# A nanobody against a bacterial nucleotidyl transferase domain protein

Our target is a bacterial polymerase nucleotidyl transferase domain-containing protein.

Target sequence: MKMPRPSTLLKRNRKFIHQLAEKYRVRNPRVFGSIAAGTDTEESDIDILVDETPETTFFKLGGLQIELEERLGVKVDVCTPGDLPEKFRQDVINRAIAI

Starting nanobody, numbered sequentially rather than by an antibody scheme: QLQLVESGGGLVQAGGSLRLSCTASGSTDGMGWFRQGPGKEREFVAVIDVSDGETYYVDSVKGRFTISRDNAKNTLYLQMNSLKSEDTAVYYCAAEQKLPSGLYRYWGKGTRVTVSS

Backbone model:
Amino acid sequence: MKMPRPSTLLKRNRKFIHQLAEKYRVRNPRVFGSIAAGTDTEESDIDILVDETPETTFFKLGGLQIELEERLGVKVDVCTPGDLPEKFRQDVINRAIAI
Amino acid sequence: QLQLVESGGGLVQAGGSLRLSCTASGSTDGMGWFRQGPGKEREFVAVIDVSDGETYYVDSVKGRFTISRDNAKNTLYLQMNSLKSEDTAVYYCAAEQKLPSGLYRYWGKGTRVTVSS
Repeated sequence: MKMPRPSTLLKRNRKFIHQLAEKYRVRNPRVFGSIAAGTDTEESDIDILVDETPETTFFKLGGLQIELEERLGVKVDVCTPGDLPEKFRQDVINRAIAI
Repeated sequence: QLQLVESGGGLVQAGGSLRLSCTASGSTDGMGWFRQGPGKEREFVAVIDVSDGETYYVDSVKGRFTISRDNAKNTLYLQMNSLKSEDTAVYYCAAEQKLPSGLYRYWGKGTRVTVSS
């Protein structure tokens, strides 16, 4: 059986992703990039945008990314708004799709 | 506020090695290395929890890069071995302080690593 597209993996794992967001003290997990544009392929990375809380550390963001990669079996890039280039930040946030 | 002083970037041939250093001017609760290419989001490379020394690495650097910290000197290191052209980026040292008033994040100015073939 071929691996499902990353967009399908996200839909199948929505509950798990929200559980991890709580575990790692982040809010509002969203997708951006190719998945948000509907252009993902079986080889696409998953770009996830999260909001920080006062408890969100670099270590928690790293841990979140690693655990997502382990569960989903594809490359995941976890970003906060501050990680986005300033020129494109608001556009990326506006187009991101809630998980 | 907390100051971060980075060093060790430069031009290196593919397959080569570099060691990055970052000294913090005071105590930290977490530290890490991030990197950013032109027009791209900043991505984590490796992070270390100051309290227990646990580390995470992005998969593309596992087995090649080693993050470490000298707690007495508040100095963070990144040993980069078997460098590839895709490792070319500006590398940023990052640190966090947890104060009663909140969590504060600090970023270094960045040090450029260029890997040529």

Every structure and binding outcome here is a computer prediction, not a measurement.

## Around the target's T57, F58 and F59

We begin with E54W+T55M, and predicted affinity is lower than for the starting design. The binder's E54 rests against the target's F59, which T55 only grazes. Greasier side chains might seem to suit a phenylalanine, but the variant cannot be placed reliably on the target, so contacts don't explain the loss.

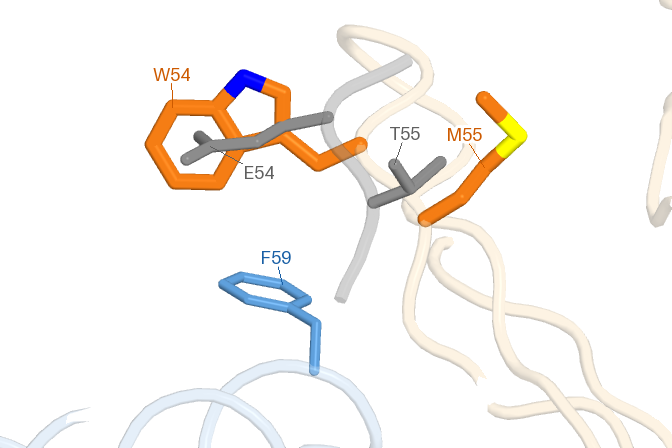
E54W+T55M beside the target's F59, with old side chains in gray, new ones in orange and target residues in blue. Throughout, dashed lines are the polar contacts of just the one model drawn; the text counts only contacts that most of the models share.

Next comes I48M+E96L, with far lower predicted affinity. I48 hardly reaches the target, whereas E96 lies against its T57 and F58 and hydrogen-bonds to the F58 backbone. A leucine side chain cannot make that bond, a plausible cost, though we have no trustworthy structure to check.

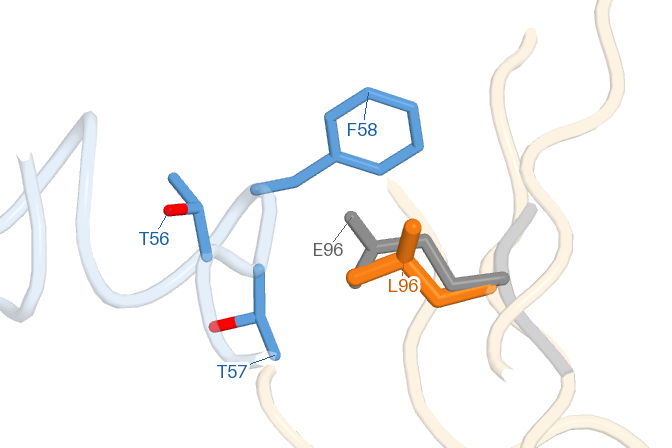
E96L, overlaid on the earlier pose, near the target's T56, T57 and F58.

With E54W+R105Q, predicted affinity is lower. The binder's R105 forms a salt bridge with the target's E52, hydrogen-bonds to the T56 backbone and leans on F58. Glutamine gives up the charge, but the new arrangement is uncertain, and E54W may share the blame.

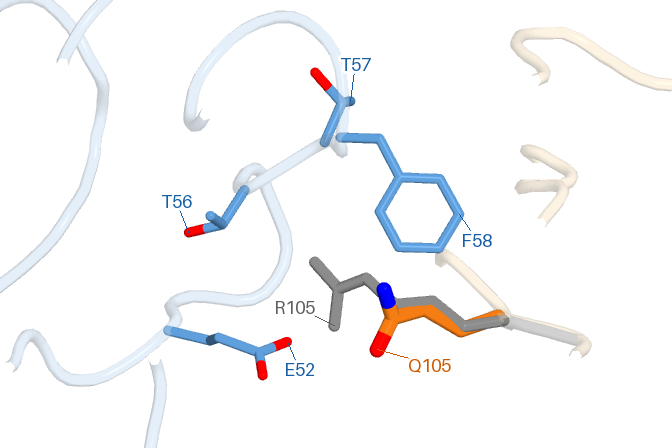
R105Q on the earlier pose, with the target's E52, T56, T57 and F58.

What about I48P+L103H? Predicted affinity drops, and no dependable pose emerges. Proline may disturb the binder's strand, while histidine puts a polar ring where L103 meets the target's T57.

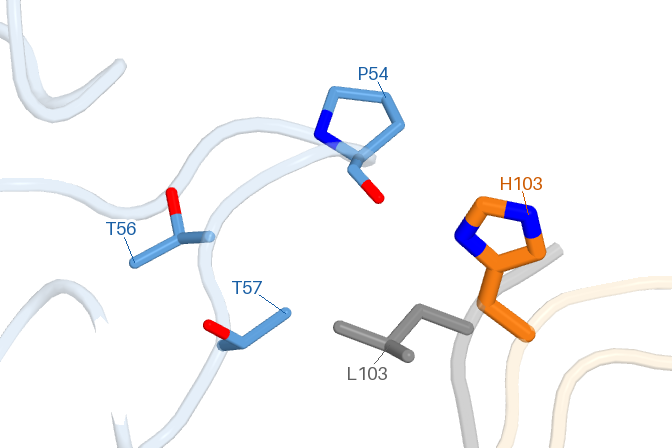
L103H on the earlier pose, beside the target's P54, T56 and T57.

D49F+T55F also lowers predicted affinity. The binder's D49 sits against the target's F59, with T55 at the fringe. There may be too little room for extra rings, although we cannot tell where they settle.

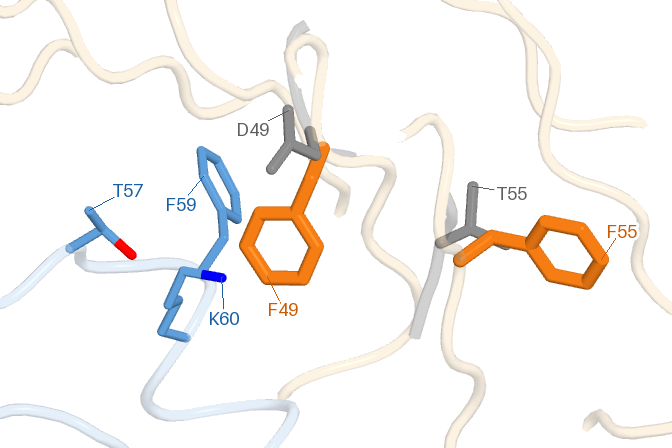
D49F+T55F near the target's T57, F59 and K60.

For T55G+R105M, predicted affinity is again lower, and the pose is unresolved. Methionine keeps much of arginine's reach but cannot supply its polar bonds to the target's E52 and T56. Glycine may also loosen the binder's backbone.

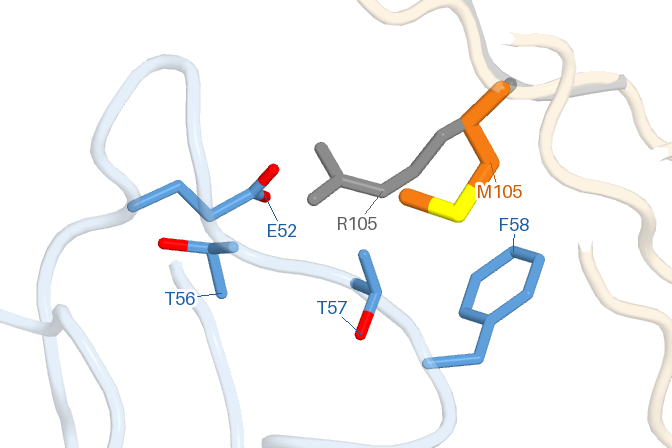
R105M on the earlier pose, facing the target's E52, T56, T57 and F58.

Y56H+R105A gives lower predicted affinity too. The binder's Y56 spreads across the target's helical surface at F59, G62, G63 and I66. Histidine would probably cover less of it, and alanine sheds the arginine's bonds, but without a reliable complex this remains inference.

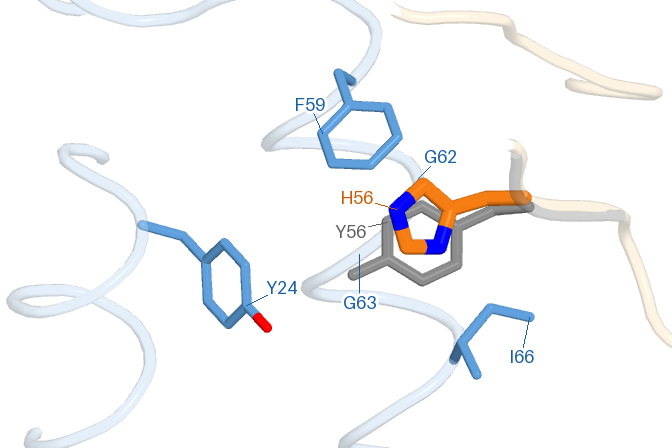
Y56H on the earlier pose, with the target's F59, G62, G63 and I66.

Now take A94L+A95M, where predicted affinity is much lower. The binder's small A94 already touches the target's F58, and A95 just brushes it. Larger side chains may crowd that ring or the binder's own core, though their placement is unknown.

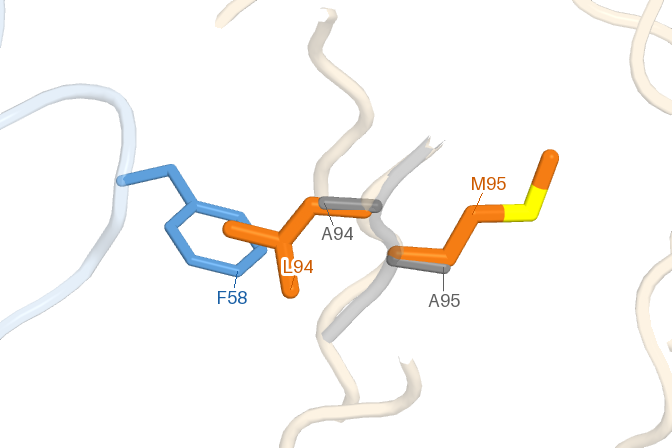
A94L+A95M on the earlier pose, next to the target's F58.

## The target's E52 to T57 loop and the adjoining helix

Still working from the starting design, we come to E96D+R105K. Predicted affinity is far higher, and this becomes the best design so far. Both mutations keep the charge and shorten the side chain. D96 retains the contacts with the target's T57 and F58, including the backbone hydrogen bond. K105 still bonds to the T56 backbone and touches F58; it now meets T57 and lies against E52, though without a clear salt bridge. The binder's L103 also gains contact with the target's E55.

Perhaps shorter side chains let this loop sit more snugly. We cannot credit either mutation alone, and both are carried forward.

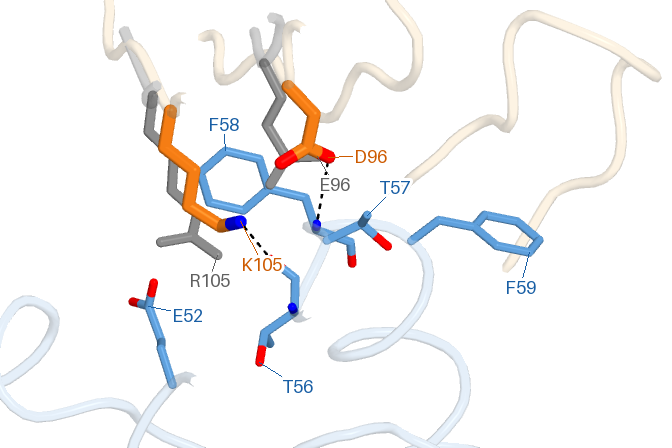
E96D+R105K with the target's E52, T56, T57, F58 and F59.

On that new background, V47W+D96Q makes predicted affinity far lower. The binder's V47 touches the target's F58 and F59, where tryptophan may be too bulky. Glutamine lengthens position 96 and removes its charge. No credible pose shows us which matters.

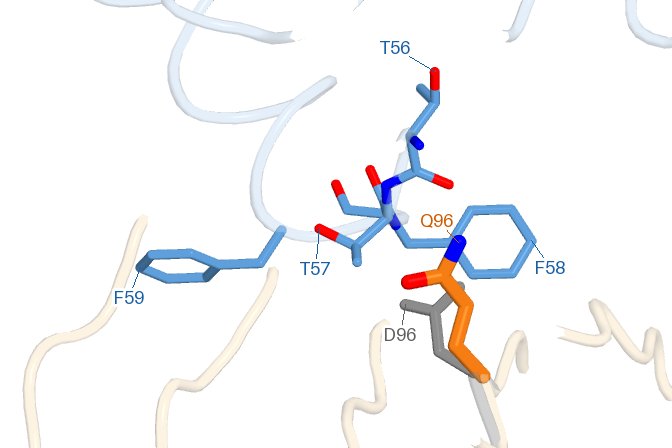
D96Q on the earlier pose, near the target's T56 through F59.

L103F+K105R sends predicted affinity far lower as well. It restores arginine and puts a ring where L103 meets the target's E55 and T57. Both add bulk beside the loop, so crowding is a reasonable guess, though the geometry is uncertain.

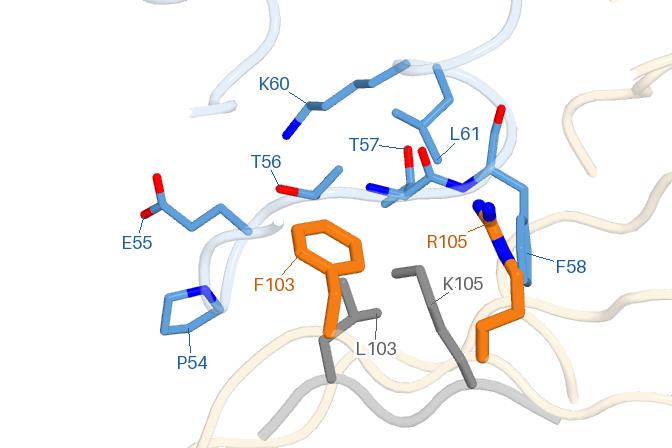
L103F+K105R on the earlier pose, along the target's P54 through F58.

With D49G+D96I, predicted affinity falls steeply and the binder has no convincing placement. Glycine removes a side chain that touches the target's F59, and isoleucine cannot reproduce aspartate's hydrogen bond to the F58 backbone. Either loss could contribute.

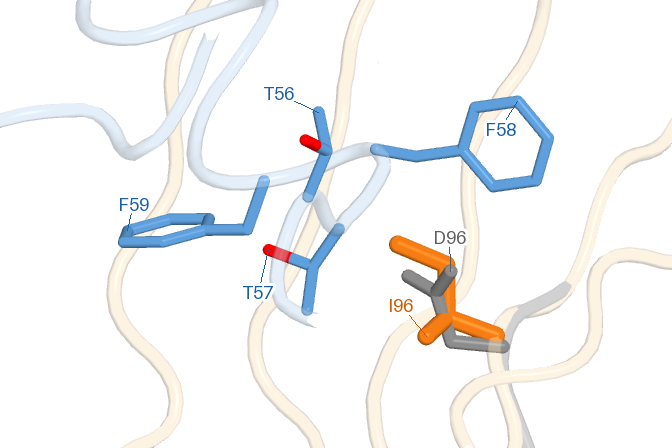
D96I on the earlier pose, beside the target's T56 through F59.

And Y56R+D96A? Predicted affinity is far lower, again with the pose in doubt. Alanine also forfeits that hydrogen bond, while arginine brings a charge to the largely nonpolar patch around the target's F59 and I66, probably a poor match.

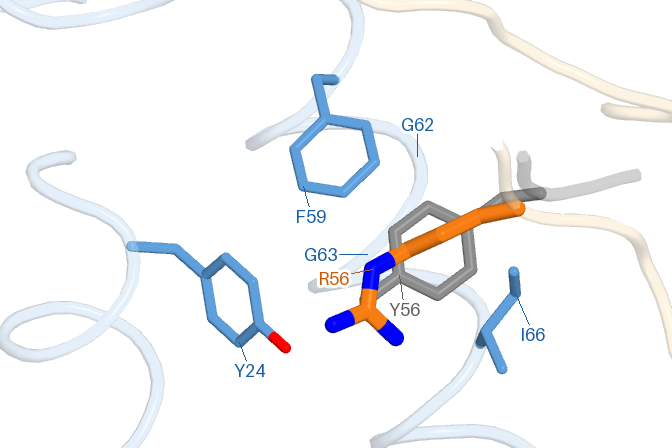
Y56R with the target's Y24, F59, G62, G63 and I66.

T55I+L103V gives higher predicted affinity, and we carry both mutations into the best design so far. I55, like the threonine before it, only skims the target's F59. V103 keeps the contacts with the target's E55 and T57 and adds a backbone-to-backbone hydrogen bond with P54. In this design, K105 also forms a salt bridge with the target's E52. The smaller valine may let the main chains approach, although no variant separates its effect from that of T55I.

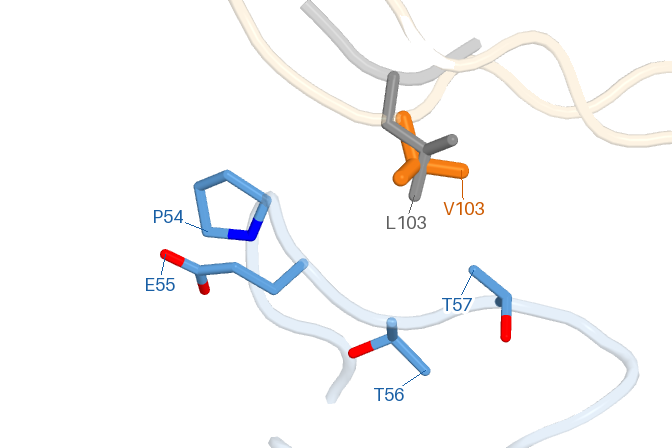
L103V against the target's P54, E55, T56 and T57.

## The target's aromatic patch and its edges

From there, V47L+A95Y has lower predicted affinity. L47 meets the target's F58 and F59 just as valine does, and Y95 remains marginal to F58. The contacts leave this result unexplained.

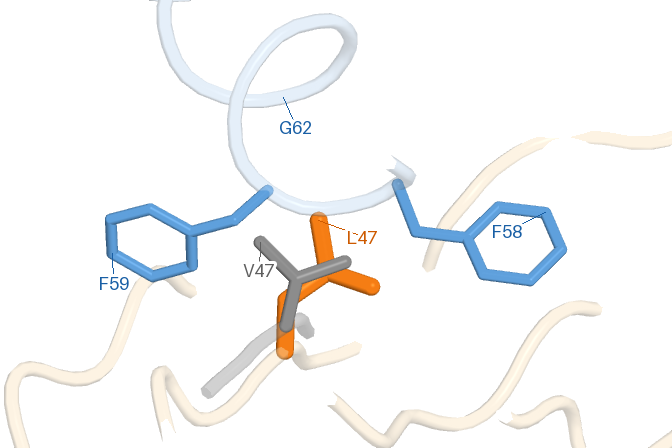
V47L near the target's F58, F59 and G62.

Predicted affinity for Y56L+D96N is lower. L56 still touches the target's F59, G62 and I66 but loses G63, and the binder's K105 loses contact with T57. N96 preserves the hydrogen bond to the target's F58 backbone, so reduced helix coverage or the missing charge may be responsible.

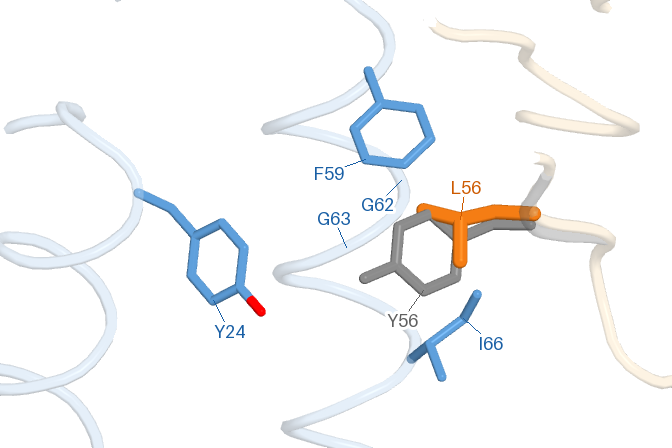
Y56L beside the target's F59, G62, G63 and I66.

A95F+V103L leaves predicted affinity lower. F95 scarcely reaches the target's F58. The restored leucine touches the target's P54, E55 and T57 but lacks the backbone bond, and the binder's K105 loses its E52 salt bridge and its T57 contact. This fits the idea that valine seats the loop better, though A95F may contribute.

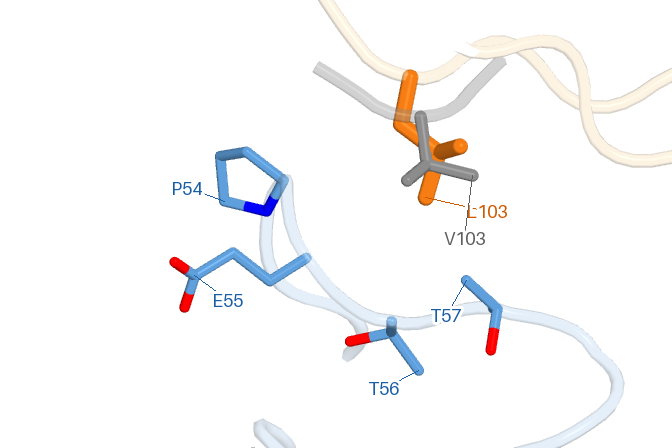
V103L with the target's P54, E55, T56 and T57.

## The whole interface

The best design overall is T55I+E96D+L103V+R105K, with far higher predicted affinity than the start.

Its sequence: QLQLVESGGGLVQAGGSLRLSCTASGSTDGMGWFRQGPGKEREFVAVIDVSDGEIYYVDSVKGRFTISRDNAKNTLYLQMNSLKSEDTAVYYCAADQKLPSGVYKYWGKGTRVTVSS

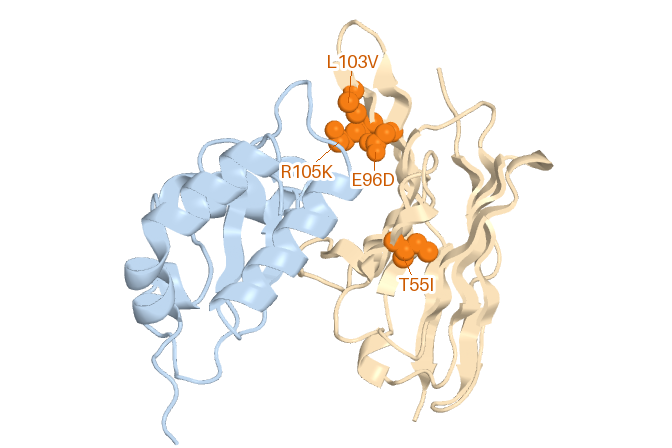
The final complex, with the target in pale blue, the binder in pale orange and the side chains of T55I+E96D+L103V+R105K as orange spheres.

So what does this target want? The predictions favor a close fit around its F58 and F59. The binder's F34, V47, small A94 and W107 surround F58, while V47, D49 and E54 meet F59. Its aromatic F44 and Y56 cover the target's helix around G62 and I66. Farther off, the binder's R42 forms a salt bridge with the target's D83, a pairing no variant tests.

Along the target's loop, the predictions favor compact residues that bond to its backbone: aspartate at binder position 96 for F58, valine at 103 for a main-chain bond to P54, and lysine at 105 for T56 and the nearby charge of E52.

They disfavor variants that add bulk at binder positions 47, 94 or 95, put large rings at 49, 54 or 103, remove the charge at 96 or 105, or replace Y56. Because the mutations all come in pairs, take these as predicted tendencies rather than rules for single residues.